Target, a sigma-54 factor interaction domain-containing protein from Blautia (possibly a single domain of it): MRERKEDIGIIASGLLPQINERMHTHVSSLEEDVLKRMQTFAWRGNIRELRNTLEKMVLNVQYGTIKMEDVAFIFEEMERKSHSAKSAGGLREVCTLAEMEKKMIQQALQEEEGNQTKAAIRLGIDRSTLYRKISKML

Starting design, an 80-residue minibinder: SSPLERLIGRVMYLVARDYLRVLRDMDANPGASPAERARWERALENLMDEIRWLRRVYRVLREALRRGDPAAYYRWLFAQ

Computed backbone of the complex, before any changes:
């Protein structure tokens, strides 16, 4: 990867048709702010990482224009990795509806330091409903 | 972004990574048996279902937060 910003746009435009063909998708372009954000990354000087990132974007969008609102989470994860590759292991499991519910309740309790009343308010449910859900998680 | 958005985004990122790993494994084995290819196709289907579900969750959460009404997200989630 050179360090020129225009190289990112040219490379991405060249890769999209190949990715669309392999994945049976119809992504035509990237929104300008997505492209500008991609240009802020060093890509460690290799096209493979750029391609992998673009593949994730295409997978999540499927057709049309890649918009920032749909891919911001990808950039956030890329930035997080610079600090630690710490265990996403528990987050890699298949998330069923029940597992997602459990994680949301645990997160709310953690943020409120175990205060069930404050957690219930954060979750938008009454306290008795939260207490019942917590009891089922045991 | 909020802590909950970041949590969901991390799961979405990892599921997308896993999908692409399966796809690359299939591409690396063009001579695989019909049984092995069927197992890969089922894995891709399951992963795509996860991607679609997580994208829905993420979009509903972002809209609730944009409107300043995070409780709407939880009401929606618990109704599913």

The site was a mostly helical face of the target. It offered nonpolar side chains at M23, L59, F73 and I74, among charged ones such as R22, E55, K56, D70, E77 and R80. The starting binder laid its first helix along this face, with its second helix reaching target L59, N60, E69, D70 and F73. It also touched a stretch further along the target chain, including L91, R92, C95, L97 and L123.

All structures and binding effects here were computed, and experiments would be needed to confirm them. Each step made one edit to the parent, meaning the best design up to that point.

## Step 1: D27G

Carrying D27G, the binder was predicted to attach to the target far less firmly. In the parent, D27 on the binder's first helix formed a salt bridge with target R22. With glycine there, no reliable placement of the binder was found, so the new contacts could not be read.

Glycine removes the carboxylate, and its flexible backbone also tends to destabilize a helix. Either effect could have contributed, and this edit alone could not separate them. The starting design remained the parent.

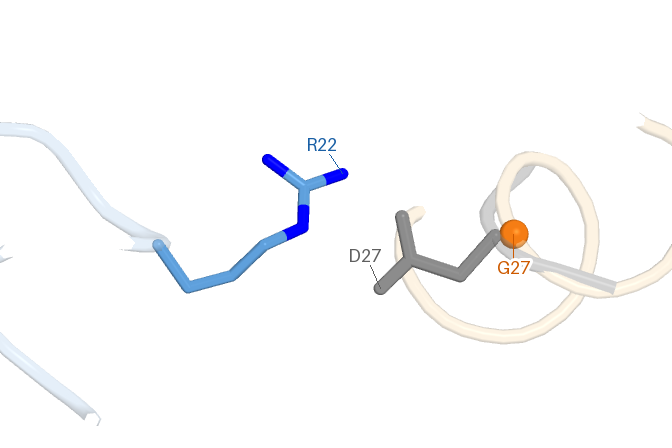
D27G beside target R22, with the variant laid onto the parent's pose; in the close-ups the old side chain is gray, the new one orange and the target's residues blue. Here and below, any dashes link polar atoms that lie close in one sampled model; a bond that most other predictions lack is treated as absent in the text.

## Step 2: R17E

Scoring R17E suggested better binding to the target. R17, on the binder's first helix, had sat close to target R92, putting like charges together. The glutamate instead rested against target K56 and formed a salt bridge with it. The binder also settled into a different position, in which its L23 met target M23 and its M48 met target Q62. Binder L20 lost touch with target M23, and binder F78 with target K133.

The likely explanation was that reversing the charge exchanged a repulsion for an attraction, although the rearranged contacts may have played a part. R17E was carried forward.

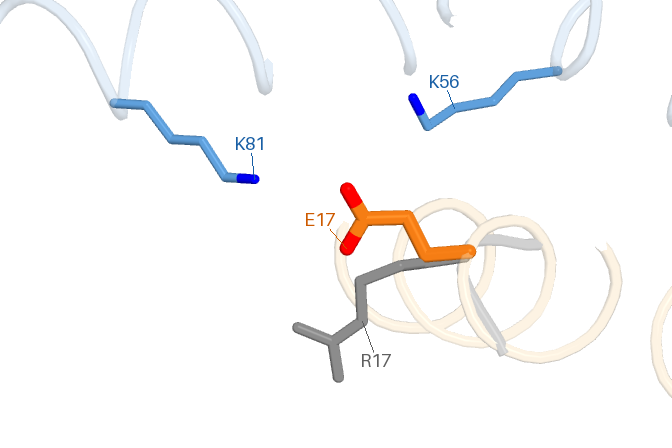
R17E with target K56 and K81, the old binder laid onto the new pose.

## Step 3: Y19L

Following Y19L, the target was expected to be bound far worse than by the parent. Y19, on the binder's first helix, lay against target L59. The leucine still reached L59, but the binder as a whole moved.

Keeping a nonpolar contact was evidently not enough. The broad tyrosine ring may have covered L59, or supported the binder's own helices, in a way that a shorter, branched side chain could not. The contacts alone did not account for so large a loss. Y19 was kept.

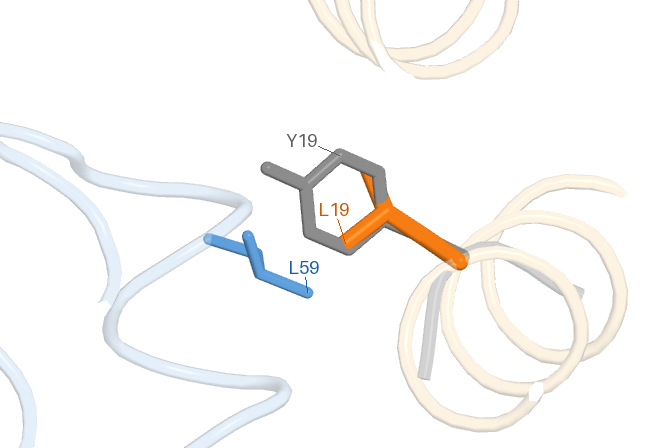
Y19L with target L59, the old binder laid onto the new pose.

## Step 4: L23R

Bearing the L23R substitution, the binder was modelled as binding the target less strongly. Binder L23, on the first helix, had nestled against target R22 and M23. The arginine only grazed R22 and no longer met M23. The binder shifted, and its L20 picked up contact with target M23.

Leucine suits both a methionine and the nonpolar stem of an arginine. Replacing it probably cost that packing, while also bringing a positive charge toward the positive R22. The edit was dropped.

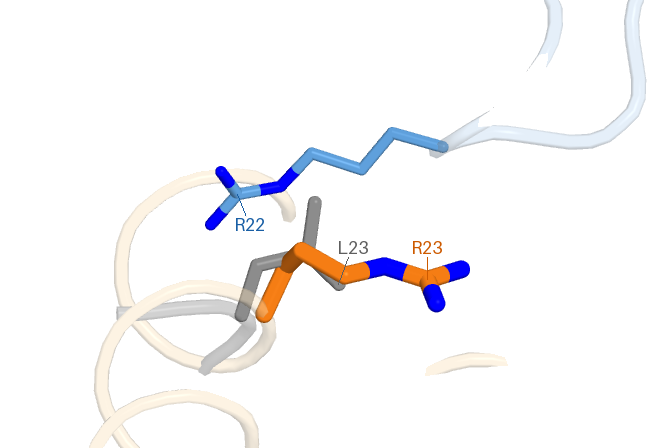
L23R with target R22, the old binder laid onto the new pose.

## Step 5: V11R

Checked in silico, V11R looked like an upgrade to the binder. V11, on the binder's first helix, had touched target C95 in the starting design but had no consistent target contact in the parent. The arginine had none either, though the binder's placement changed.

No direct contact explained the gain. Arginine favors a helix more than the beta-branched valine does and is more comfortable in water, so an indirect effect on the helix or its positioning was plausible. V11R joined R17E in the parent.

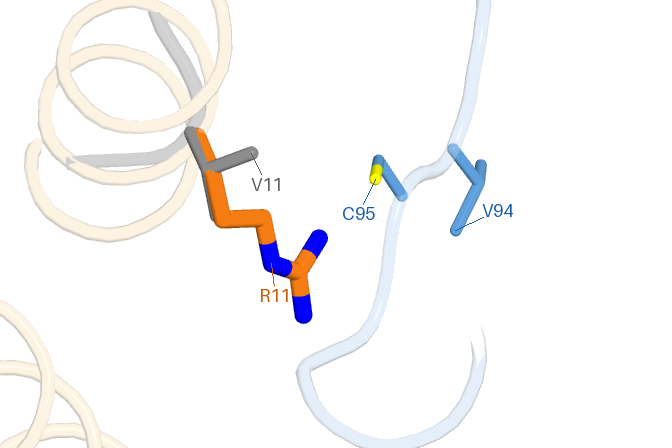
V11R with target V94 and C95, the old binder laid onto the new pose.

## Step 6: D27N

If D27N went ahead, the parent was predicted to remain the better binder of the target. The salt bridge from binder D27 to target R22 gave way to a glancing contact from the asparagine. Elsewhere, binder L20 came to touch target M23.

Asparagine is close to aspartate in size and shape but has no charge, so this was a cleaner test than glycine had been. The loss pointed to the negative charge as something that mattered opposite R22. The larger loss with glycine may have reflected the added cost of removing the side chain altogether. D27 stayed.

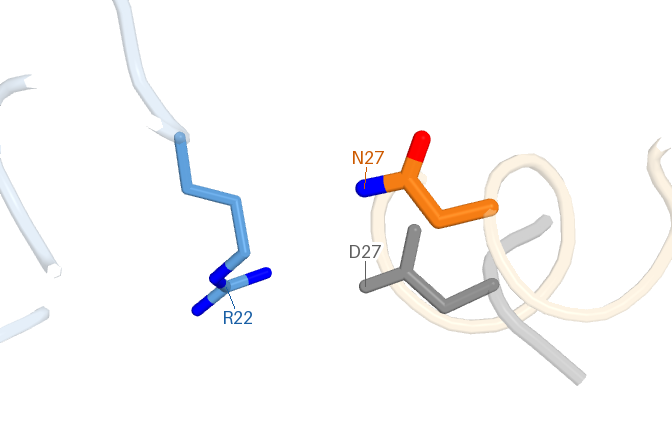
D27N with target R22.

## Step 7: L54M

With L54M, the binder was expected to attach about as firmly as before. Position 54, on the binder's second helix, made no lasting contact with the target as either leucine or methionine. Elsewhere, binder R24 gained a hydrogen bond to target N52 and a salt bridge with target E55, while binder L20 lost contact with target L59.

Exchanging one medium-sized nonpolar side chain for another was a mild change, and the new polar contacts brought no net predicted benefit. The parent was unchanged.

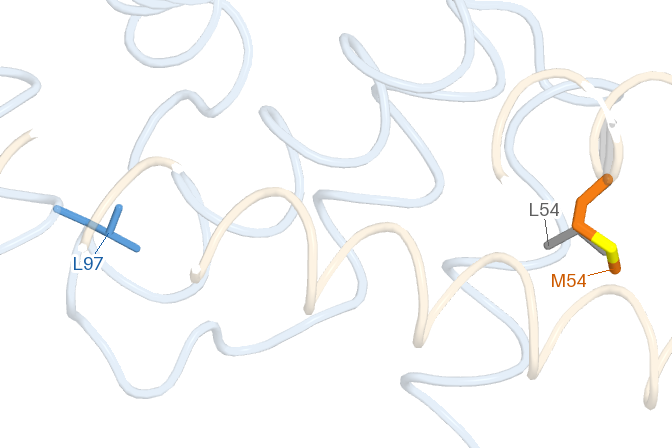
L54M with target L97.

## Step 8: R10H

Scoring of R10H suggested essentially unchanged binding. R10, on the binder's first helix, lay against target E77 and R80, forming a salt bridge with the former while sitting near the like charge of the latter. Histidine stayed against E77, made a hydrogen bond to it, and no longer met R80. Binder R6 now came close to R80, and binder L20 touched target M23.

This looked like an even trade. The shorter, largely neutral histidine gave up an attraction along with a repulsion, and another arginine ended up near R80 anyway. R10 was retained.

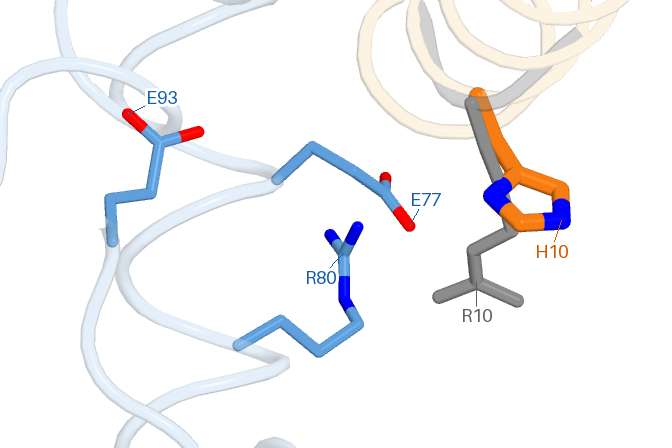
R10H with target E77, R80 and E93.

## Step 9: D27E

After D27E, the target was predicted to be bound about as well as by the parent. Glutamate at binder position 27 formed the same salt bridge with target R22 that aspartate had.

The variants at this position told a consistent story: both acids served, while the neutral asparagine and glycine fared worse. R22 appeared to need a negative partner, and its long, flexible side chain could presumably accommodate an extra methylene in that partner. With nothing gained, the parent kept D27.

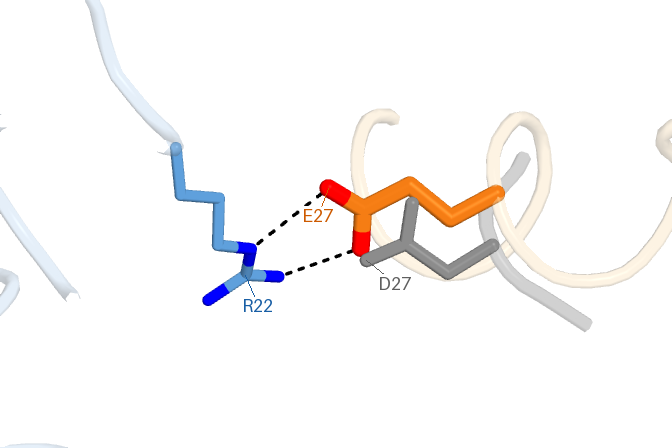
D27E with target R22.

## Step 10: W53I

Bearing W53I, the binder bound with roughly unchanged strength in the model. W53, on the binder's second helix, had touched target L97 in the starting design but no longer did so reliably in the parent. Isoleucine did rest against L97, as did binder V57. Binder L4 also met target M104, and binder L20 exchanged target L59 for M23.

The added nonpolar contacts around L97 and M104 did not improve the prediction, which suggested that this outlying region contributed little. The edit was not adopted.

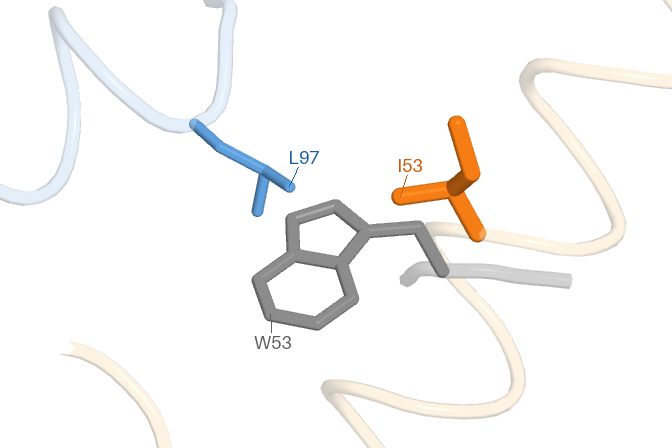
W53I with target L97.

## Step 11: I51L

In silico, I51L looked like a wash. I51, on the binder's second helix, only brushed target L59 and N60 in the parent. Leucine made fuller contact with L59.

The two side chains are equal in size and differ in where they branch. Either seemed an adequate nonpolar neighbor for L59, in contrast to the sensitivity of binder Y19 at the same target residue. I51 remained.

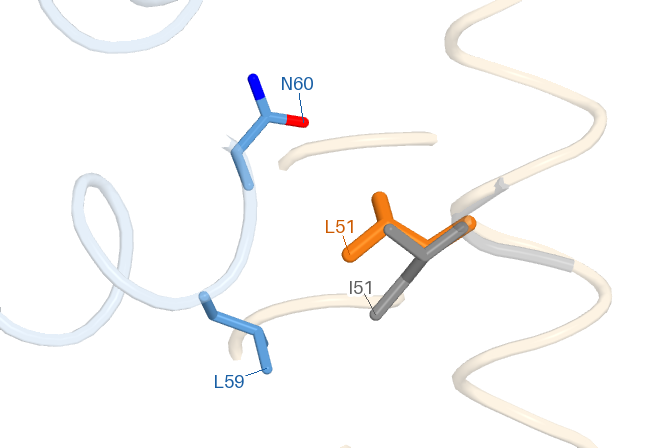
I51L with target L59 and N60, the old binder laid onto the new pose.

## Step 12: L14F

If L14F went ahead, the parent was expected to be roughly matched as a binder. L14, on the binder's first helix, had no regular contact with the target. The larger phenylalanine reached target E77, and the binder moved somewhat.

An aromatic ring has little to offer a carboxylate, which may be why reaching this charged part of the surface brought no predicted benefit. The edit was set aside.

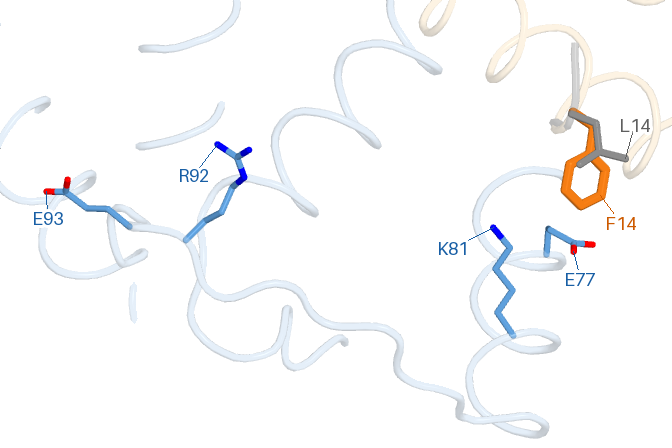
L14F with target E77, K81, R92 and E93.

## Step 13: Y74E

Carrying Y74E, the binder was predicted to hold the target with about equal firmness. Y74, on the binder's third helix, had lain against target L123 in the starting design, but that contact was no longer dependable in the parent. Glutamate found no steady partner either.

That an aromatic residue could become a charged one with so little effect suggested that this position lay outside the working interface. The parent kept Y74.

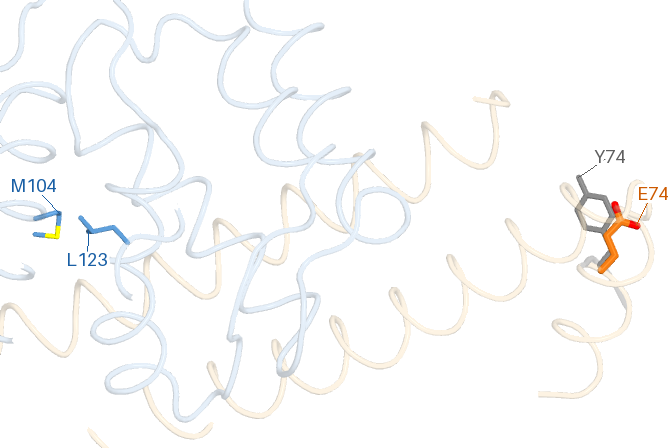
Y74E with target M104 and L123.

## Step 14: L14Q

Scoring L14Q pointed to better binding to the target. Neither leucine nor glutamine at this first-helix position of the binder made a persistent target contact. The changes were elsewhere, with binder L20 gaining target M23 and losing target L59.

The contacts did not explain the improvement, since the same L20 exchange had accompanied W53I without benefit. One possibility was that a polar, helix-friendly side chain suited a position near charged target residues better than leucine or phenylalanine did. L14Q was carried forward alongside V11R and R17E.

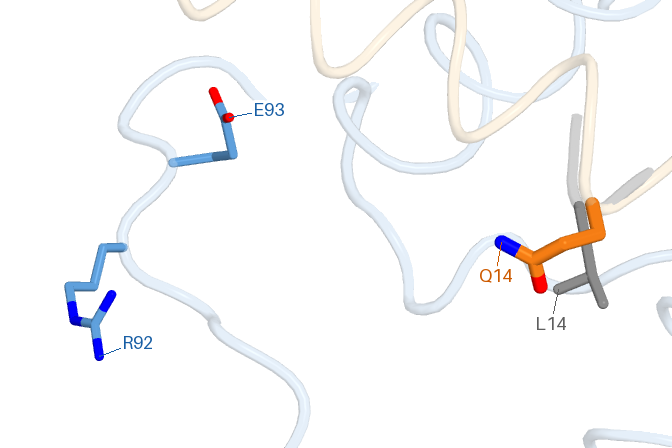
L14Q with target R92 and E93.

## Step 15: Y13F

Following Y13F, the target was modelled as being bound about as well as by the parent. Y13, on the binder's first helix, sat among target K56, F73, I74, E77 and K81. Phenylalanine kept all of these neighbors and also touched target M78.

The hydroxyl therefore seemed dispensable. The ring was probably doing the work, lying against F73, I74 and the nonpolar stems of the charged residues. Y13 stayed in the parent.

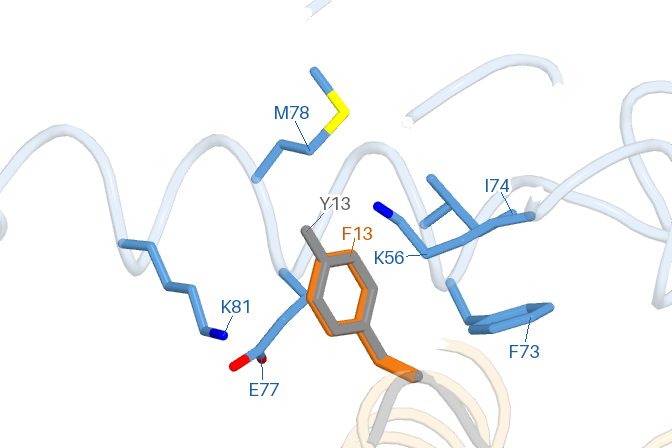
Y13F with target K56, F73, I74, E77, M78 and K81.

## Step 16: Y13M

With the Y13M substitution, the binder was computed to bind the target less strongly. Methionine at binder position 13 still met target K56, F73, I74 and E77, but lost the tyrosine's contact with K81. Binder L20 also parted from target M23.

Taken with Y13F, this suggested that nonpolar character alone was insufficient. A flat, rigid ring probably filled the space between these target residues better than a slender, flexible chain. The edit was dropped.

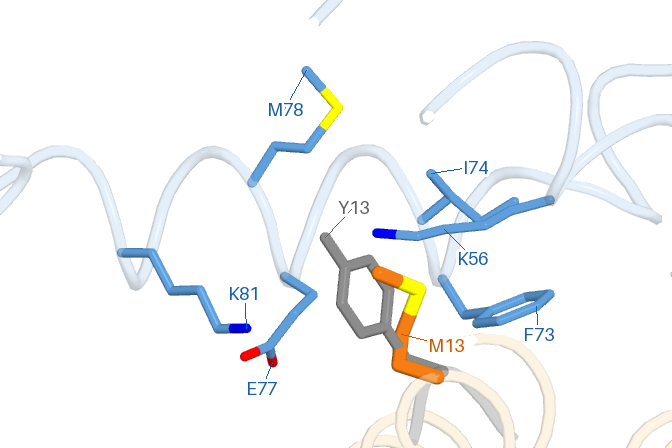
Y13M with target K56, F73, I74, E77, M78 and K81.

## Step 17: Y58N

Checked in silico, Y58N looked like neither an upgrade nor a downgrade. Y58, on the binder's second helix, rested against target F73. The small, polar asparagine lost that contact, while binder R62 gained one with target E69.

This ring seemed more expendable than the one at position 13, perhaps because the first helix also covered F73 or because the R62 contact compensated. The parent stood.

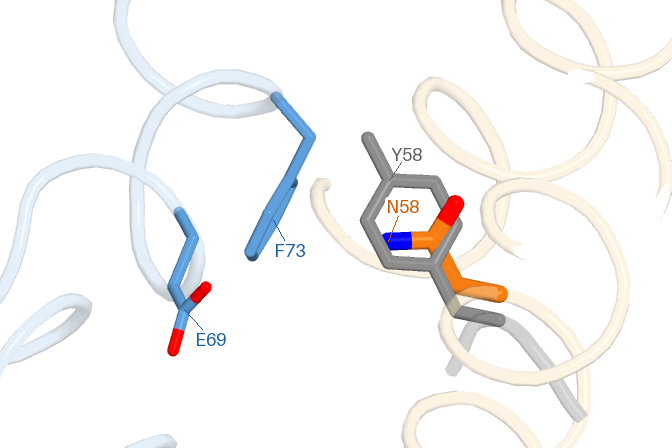
Y58N with target E69 and F73.

## The resulting design

The best design overall carried V11R, L14Q and R17E: SSPLERLIGRRMYQVAEDYLRVLRDMDANPGASPAERARWERALENLMDEIRWLRRVYRVLREALRRGDPAAYYRWLFAQ

It was predicted to bind far better than the starting design, and its modelled interface was confident. Of its edited residues, only E17 consistently touched the target, forming salt bridges with K56 and K81.

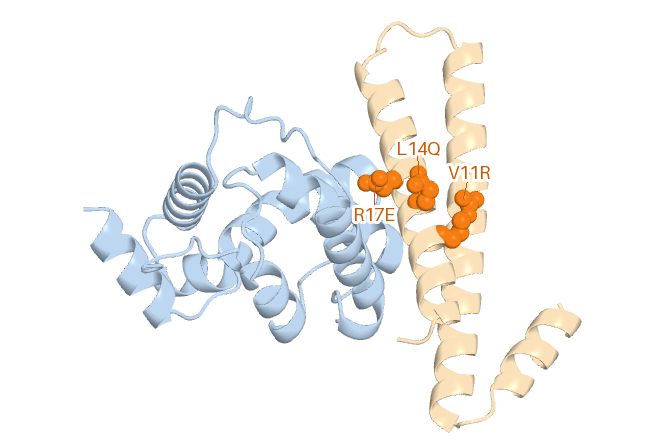
The whole final complex, with the target pale blue, the binder pale orange and the side chains that differ from the start shown as orange spheres.

## What this target wanted

The predictions favored an interface carried by the binder's first helix, with acids facing the target's basic residues: glutamate at 17 for K56 and K81, and aspartate or glutamate at 27 for R22. They also favored an aromatic ring at 13 against target F73 and I74, tyrosine at 19 against target L59, and leucine at 23 against target M23. Arginine at 11 and glutamine at 14 helped for reasons the contacts left unclear.

Binder M12, A16 and L20 added packing, S1 hydrogen-bonded to target E76, R55 bonded to the backbone of target N60, and R59 paired with target D70, though none of these was edited. Binder positions 10, 51, 53, 54, 58 and 74 tolerated the substitutions tried.

The predictions disfavored arginine at 17 or 23, a neutral residue at 27, and replacing the rings at 13 and 19 with methionine and leucine respectively. Extra contacts alone often left predicted binding unchanged, so the clearest preference was for matched charges and well-fitting side chains along the first helix.